Mutations in an antibody Fv designed against a Halomonas cupin domain-containing protein

The target is a cupin domain-containing protein from Halomonas, or possibly one domain of it.

Target sequence: MGAGFARWEGAEVAWTVLYDEVIFVIEGELEVTAAGETHRVTPGQMLWIPEGTELIYGGQALFGYALYPGNWKALHGME

Starting Fv, numbered sequentially along each chain: VH: EVQLVESGGGLVKPGGSLKLSCAASGFTLSKHTFSWVRQTPEKRLELVAHILHSGKTTYYPDTVKGRFTISRDNAKNTLYLQMSSLKSEDTAMYYCTRQGFPGFSLAYWGQGTTLTVSS VL: DIVMTQSHKFMSTSVGDRVSITCKASQDINPFLAWYQQRPGQSPKLLIYSADTDYTGVPDRFTGSGSGTDFTFTISSVQAEDLAVYYCQQGFRLRLTFGGGTKLEIK

Predicted structure:
Amino acid sequence: MGAGFARWEGAEVAWTVLYDEVIFVIEGELEVTAAGETHRVTPGQMLWIPEGTELIYGGQALFGYALYPGNWKALHGME
Amino acid sequence: EVQLVESGGGLVKPGGSLKLSCAASGFTLSKHTFSWVRQTPEKRLELVAHILHSGKTTYYPDTVKGRFTISRDNAKNTLYLQMSSLKSEDTAMYYCTRQGFPGFSLAYWGQGTTLTVSS
Amino acid sequence: DIVMTQSHKFMSTSVGDRVSITCKASQDINPFLAWYQQRPGQSPKLLIYSADTDYTGVPDRFTGSGSGTDFTFTISSVQAEDLAVYYCQQGFRLRLTFGGGTKLEIK
């Protein structure tokens, strides 16, 4: 399992996740767009993101994340 | 081995139309996000379009929005760029690309196909 | 638009030298910065993603560093085959933007 923290301000980052992911917000508000629907994640809230979900990450937030499997780059021939 | 091969470039008069193709091989298409990027005669690189992995989400910068359409045919392993109302400013080498990492780090590029828009 | 500035359009160096190419973003884009190499007559090739991570198969002499708005691409010991134009690119927004390129010339 991989884990980390990130701080983004005004991001608009597209990605289709190659892992299962949980995001939890510490400060600010993270906006995650999936399947045309925008989810706002505020401090104390969590968002579950299953593998294969097409996302756009946005908003202004300090957030933590956990993902599985942690060796996803190796499993997908990216490392 | 991942390969992207563009085709369909040529010489077109202003106001004309052209469709570019990008034949993909060596990977399962339906799981990937693609972009068209062009390189001008001045060697500047510019985004033209994205199509996200589902095929339902696309993006165009204002310079081409309404004139260009990105699409793909998963059965033919082929990406397309339909261009209309062409302007001299659209003259460039057009590259087909595939996203490798978040934030559109473009890990795979074709060899390019050239569009010239001239009277 | 996020403007990506490479202040040097040309740089001249010799085989074996250390060279650094800079890229400045008009706002914080960390870590969504990539570096590309374009050799004469070839398409761009990804060298560095996420500001500091070498892409698969990239020689160890190529490194990326920096954060926030200021980024650097370094070749620790230049080889003759490193004659190319080097581009930075931000992926912080859907509207990707590229630096103007820095052409590395080998004496």

All structures and effects on binding described here are computed predictions, which only experiment could confirm.

(1) The first mutant carries heavy H53L, in CDR-H2, and ranks lower than the starting design, which serves as the reference. The histidine lies against target T16 and E54 and hydrogen-bonds to both, while its backbone makes a further bond to E54. With leucine, the complex cannot be modelled with confidence. A leucine side chain cannot form hydrogen bonds, so the loss of these polar links is a plausible cause, at least while the rest of the loop stays as it is.

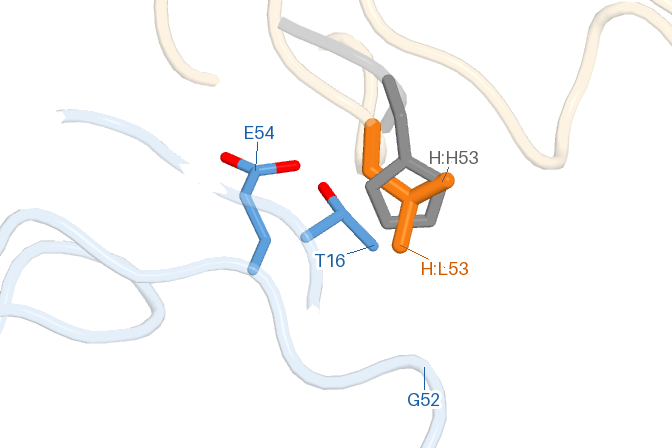
Heavy H53L beside target T16, G52 and E54, with the old side chain in gray, the new one in orange and target residues in blue. Here and below, any dashes link polar atoms that lie close in one sampled model; only those that persist from model to model count as bonds in the text.

(2) Heavy Q99W and F101Y, in CDR-H3, are combined with light F92M and L94R, in CDR-L3. The mutant ranks far lower. In the reference, heavy Q99 bonds to the backbone of target A14 and rests on W15, and heavy F101 touches target M78. Light F92 covers target E9, G10 and A11, light L94 leans on target E12, and both bond to E12 through their backbones. No reliable arrangement emerges for the mutant, and the loss cannot be assigned to any one mutation.

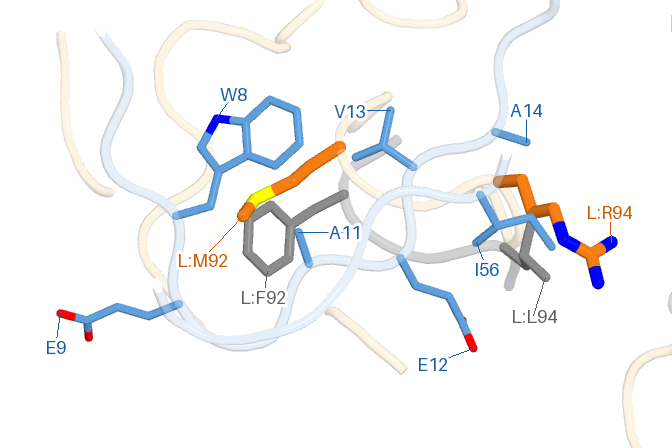
Light F92M and L94R, overlaid on the reference pose, near target E9, A11, E12, A14 and I56.

(3) A mutant with heavy H53I, P102T and G103A and light F92Q also ranks far lower. It gives up the hydrogen-bonding histidine of CDR-H2, the CDR-H3 proline that rests on target W15, and the CDR-L3 ring that covers target E9 to A11. Heavy G103 only grazes target V13 and A14, although replacing a glycine and its neighboring proline could reshape the loop. The new binding mode is too uncertain to separate these possibilities.

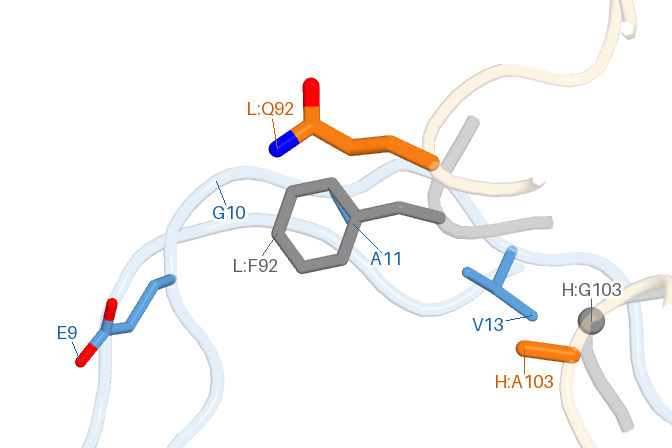
Light F92Q and heavy G103A near target E9, G10, A11 and V13.

(4) Heavy H53L, S54Y and T57L in CDR-H2, together with heavy S105I in CDR-H3, give a mutant that ranks higher and becomes the reference. Previously the three CDR-H2 side chains all hydrogen-bonded to target E54. Now the Fv shifts, and all three positions bond to that glutamate through their backbones. Heavy L53 lies against target T16 and L18. Heavy Y54 spreads over target T16, L18, G52 and E54 and bonds to E51, while heavy L57 reaches along the target strand from E54 to I56. Heavy I105, like the serine before it, has no lasting contact.

The shift also brings heavy L52 onto target A14 and W15 and lets heavy K56 bond to the backbone of target G52. In exchange, heavy Q99 loses target A14 and W15, and heavy P102 leaves W15. Broader packing around a glutamate still held by the backbone probably explains the gain, though no single mutation can be credited. H53L, unfavorable alone, is evidently acceptable in this company.

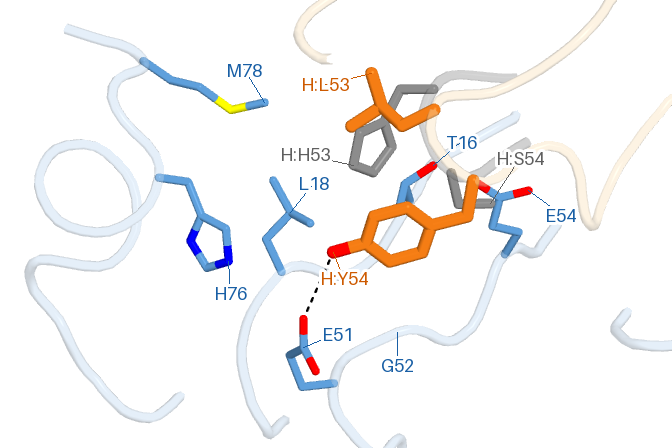
Heavy S54Y and H53L, with the old binder overlaid on the new pose, near target T16, L18, E51, G52 and E54.

(5) With heavy L52N, L57F and F101M and light L94N, the design ranks far lower. All four original side chains provide nonpolar packing: heavy L52 on target A14, W15 and E54, heavy L57 on target E54 to I56, heavy F101 on target W15, and light L94 on target E12, A14 and I56. The mutant has no dependable predicted placement. Two polar asparagines may suit these surfaces poorly, but the changes in shape at heavy 57 and 101 could also contribute.

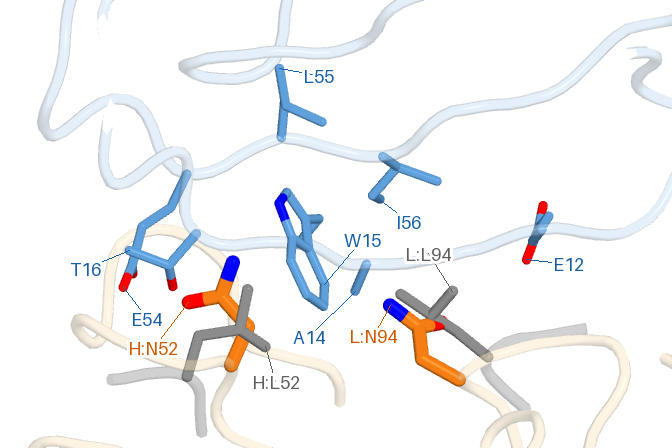
Light L94N and heavy L52N, overlaid on the reference pose, near target E12, A14, W15, E54 and I56.

(6) Heavy Y54K, made alone in CDR-H2, ranks far lower. The tyrosine covers target T16, L18, G52 and E54 and bonds to E51, whereas the lysine mutant does not settle into a trustworthy model. A positive charge might seem a natural partner for the two target glutamates. The result suggests that a broad ring is worth more here than charge on a narrow, flexible chain.

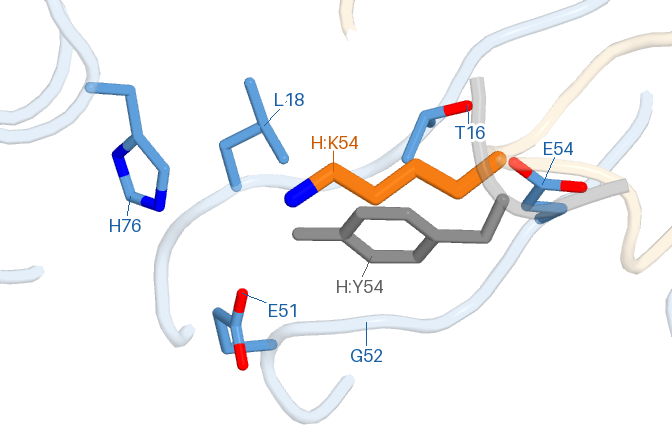
Heavy Y54K, overlaid on the reference pose, near target T16, L18, E51, G52 and E54.

(7) The single CDR-L3 mutation light L94Q ranks far lower as well. Glutamine keeps the backbone bond to target E12 and still touches target I56, but it loses the leucine's packing against target E12 and A14. Since the bond survives, the side chain is the likely source of the difference. A polar amide is probably a poor fit beside the hydrocarbon of target I56.

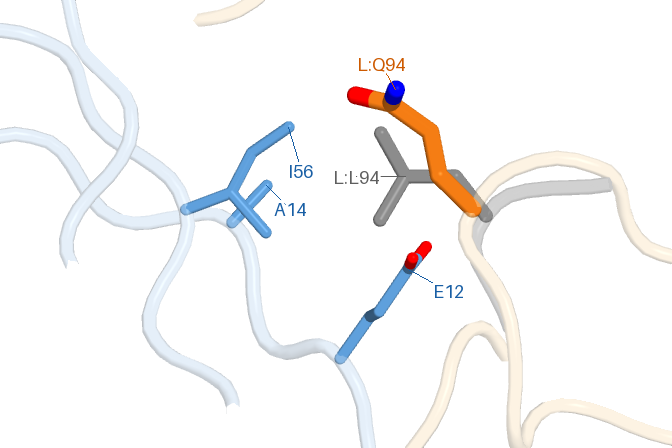
Light L94Q near target E12, A14 and I56.

(8) Exchanging leucine for its isomer in CDR-H2, heavy L57I, yields a mutant that ranks lower. The backbone bond to target E54 and the packing on target E54 and L55 remain, but contact with target I56 disappears. Isoleucine branches nearer the backbone and distributes the same bulk differently, so shape appears to matter here as well as hydrophobicity.

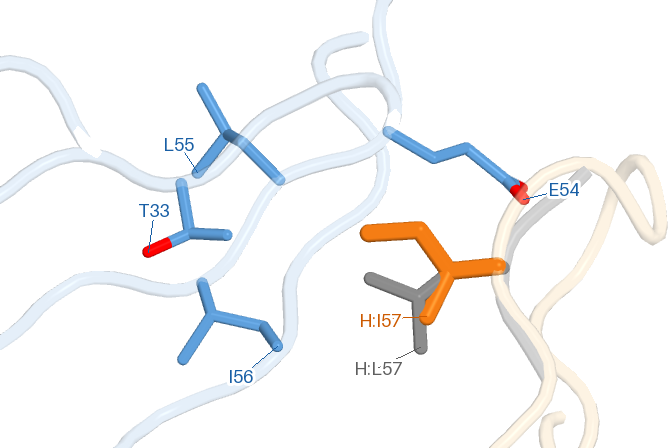
Heavy L57I near target E54, L55 and I56.

(9) The next mutant joins heavy K31R (CDR-H1) and F101V (CDR-H3) to light F32R (CDR-L1) and L94R (CDR-L3), and it ranks far lower. Light R94 keeps the backbone bond to target E12, adds a salt bridge with it, bonds to target T33 and lies against T33 and I56. Heavy F104 also gains contact with target E12. However, heavy V101 no longer reaches target W15, and light R32 only brushes target A11 to V13, where the phenylalanine sat against A11. Heavy 31 remains marginal, near target H76.

CDR-H2 loosens too: heavy L52 leaves target W15, heavy Y54 leaves target L18, and heavy L53 loses its backbone bond to target E54. The new polar contacts apparently fail to make up for these scattered losses.

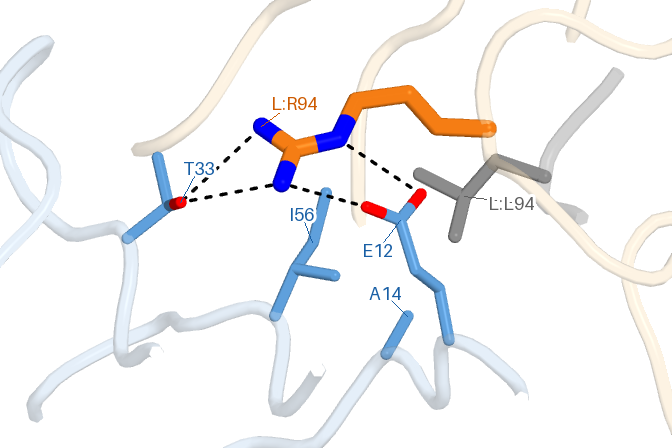
Light L94R, within the combined mutant, near target E12, A14, T33 and I56.

(10) On its own, light L94R still ranks far lower. The leucine packs against target E12, A14 and I56, and with arginine in its place the position of the Fv becomes uncertain. This mutation is therefore enough to cause a large predicted loss, despite the salt bridge seen in the preceding mutant. As with glutamine, the likely difficulty is a polar group at a site that prefers a compact hydrocarbon.

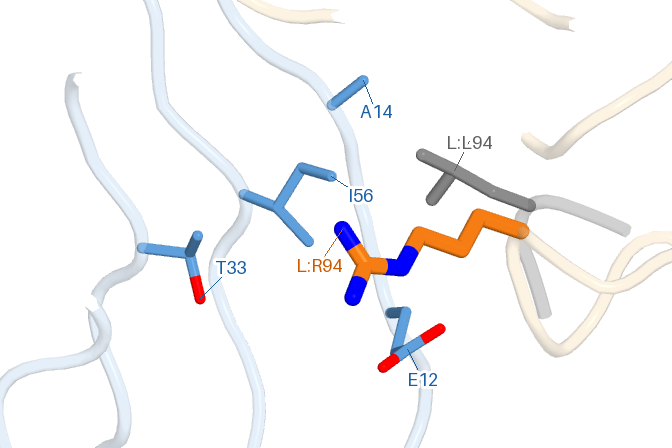
Light L94R, as a single mutation, near target E12, A14, T33 and I56.

(11) Heavy T33Q, in CDR-H1, ranks higher and is adopted as the reference. The threonine makes no persistent contact with the target, whereas the longer glutamine hydrogen-bonds to the backbone of target A14. That backbone lost its bond to heavy Q99 when the Fv shifted in mutant 4. Glutamine probably helps by supplying a new partner from a position that has no contacts to sacrifice.

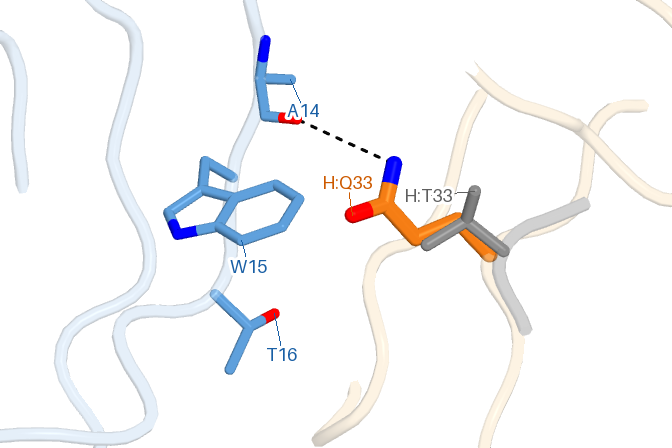
Heavy T33Q near target A14, W15 and T16.

(12) Combining heavy Y54K, G100E and L106F with light R93K produces a mutant that ranks lower. Heavy K54 retains the backbone bond to target E54 and contact with target G52 and E54, but lacks the tyrosine's packing on T16 and L18. Heavy K56 also loses its bond to the backbone of target G52. Neither CDR-H3 position, heavy 100 or 106, engages the target steadily before or after. In CDR-L3, light K93 behaves like the arginine, bonding to the backbone of target G10 and resting on E12. The visible losses center on heavy 54, in agreement with mutant 6, although the other mutations may contribute.

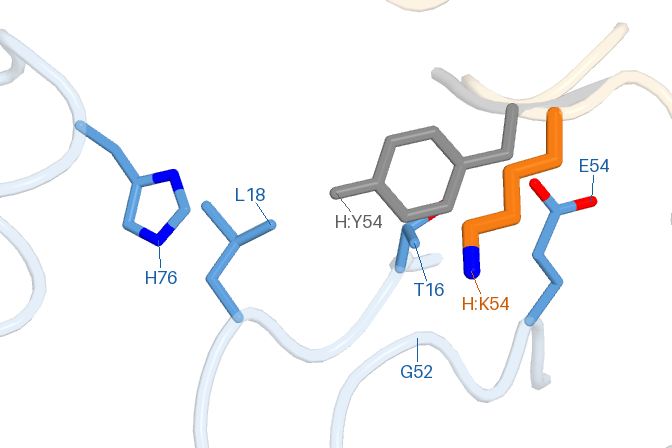
Heavy Y54K, within the combined mutant, near target T16, L18, G52 and E54.

(13) Heavy Y54I also ranks lower. Isoleucine preserves the backbone bond to target E54 and the packing on target T16, G52 and E54, but falls short of L18. Nearby, heavy K56 loses both its bond to the backbone of target G52 and its packing on E54. Nonpolar character alone seems insufficient, and the larger ring may both extend the contact and help position the loop.

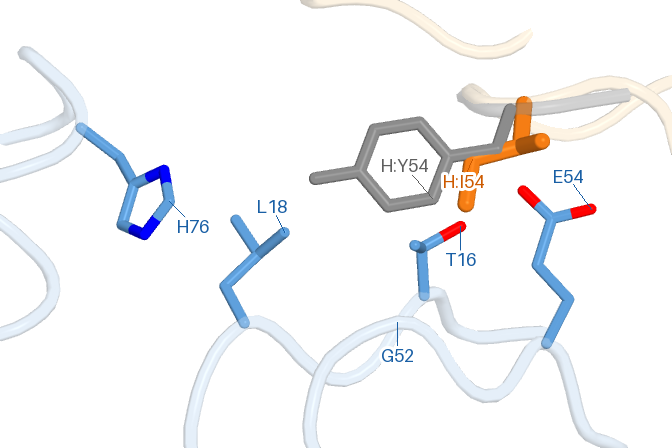
Heavy Y54I near target T16, L18, G52 and E54.

(14) Glutamine at the same position, heavy Y54Q, ranks far lower. Of the residues the tyrosine covers, only target E54 stays in contact, still with its backbone bond. Heavy L53 loses its own backbone bond to target E54, and heavy K56 its bond to target G52. Lysine, isoleucine and glutamine all fail to reproduce the tyrosine's coverage, which supports the inference that this site prefers a large, flat side chain.

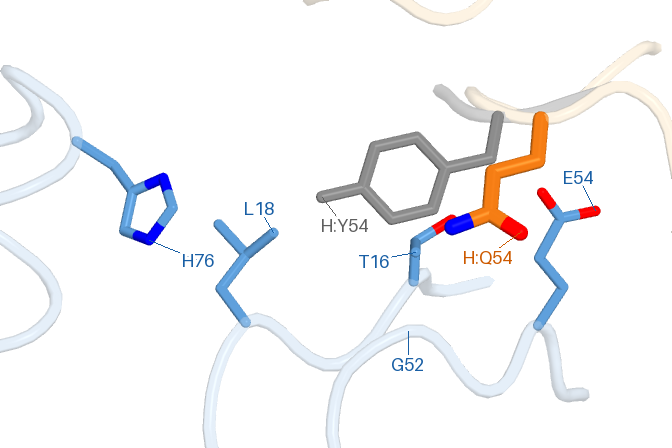
Heavy Y54Q near target T16, L18, G52 and E54.

(15) Light L94I, in CDR-L3, ranks higher and replaces the reference. In the preceding reference the leucine packs on target E12 and I56. Isoleucine keeps I56 and the backbone bond to E12 but gives up packing on E12, while heavy F104 gains contact with target E12 and V13. The benefit may thus be indirect, with the position staying nonpolar and its new shape letting CDR-H3 settle closer. The same exchange ranks lower at heavy 57, so the choice between isomers depends on the site.

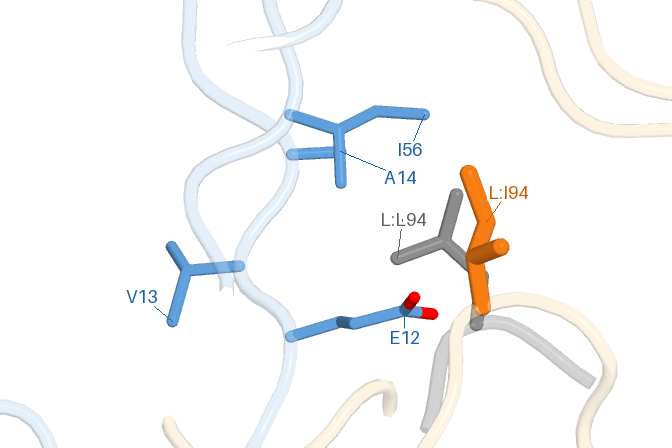
Light L94I near target E12, V13, A14 and I56.

Mutant 15 is the best design overall. It carries heavy T33Q, H53L, S54Y, T57L and S105I and light L94I, ranks far higher than the starting Fv, and has a confidently predicted interface.

Final sequence: VH: EVQLVESGGGLVKPGGSLKLSCAASGFTLSKHQFSWVRQTPEKRLELVAHILLYGKLTYYPDTVKGRFTISRDNAKNTLYLQMSSLKSEDTAMYYCTRQGFPGFILAYWGQGTTLTVSS VL: DIVMTQSHKFMSTSVGDRVSITCKASQDINPFLAWYQQRPGQSPKLLIYSADTDYTGVPDRFTGSGSGTDFTFTISSVQAEDLAVYYCQQGFRIRLTFGGGTKLEIK

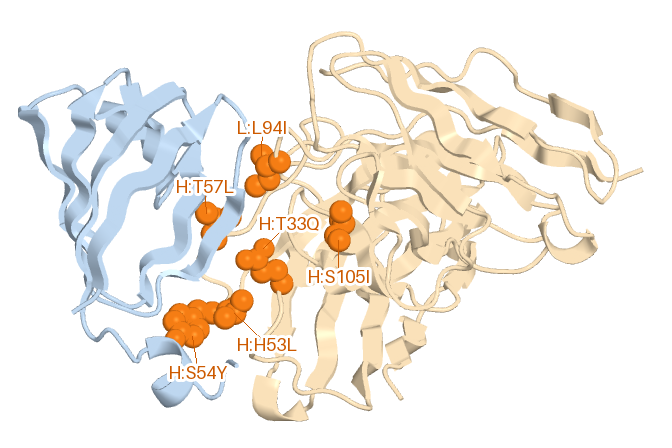
The whole final complex, with the target in pale blue, the binder in pale orange and side chains that differ from the start as orange spheres.

The predictions favor a binder that holds two stretches of this target, G10 to L18 and G52 to I56, with backbone hydrogen bonds surrounded by close packing. Target E54 accepts bonds from the backbone of heavy 53 to 57. Around it, the preferred side chains are a broad aromatic at heavy 54, covering target T16, L18 and G52, and leucine at heavy 57, reaching target I56. Leucine at heavy 53 is supported only alongside the mutations that accompany it in mutant 4. At heavy 33, the predictions favor a polar side chain long enough to reach the backbone of target A14.

Target E12 is held by the backbones of light 92 and 94, and light 94 does best with a branched nonpolar side chain against target I56, preferably isoleucine. Heavy L52, F101 and F104 cover target E12 to W15, light F32 and F92 rest on target A11, and heavy K31, heavy K56 and light R93 bond to the target backbone. These contacts seem worth keeping, though none is tested by a single mutation. The predictions argue against smaller or non-aromatic replacements at heavy 54, isoleucine at heavy 57, polar residues at light 94, and trading packing for a positive charge merely because a target glutamate lies nearby.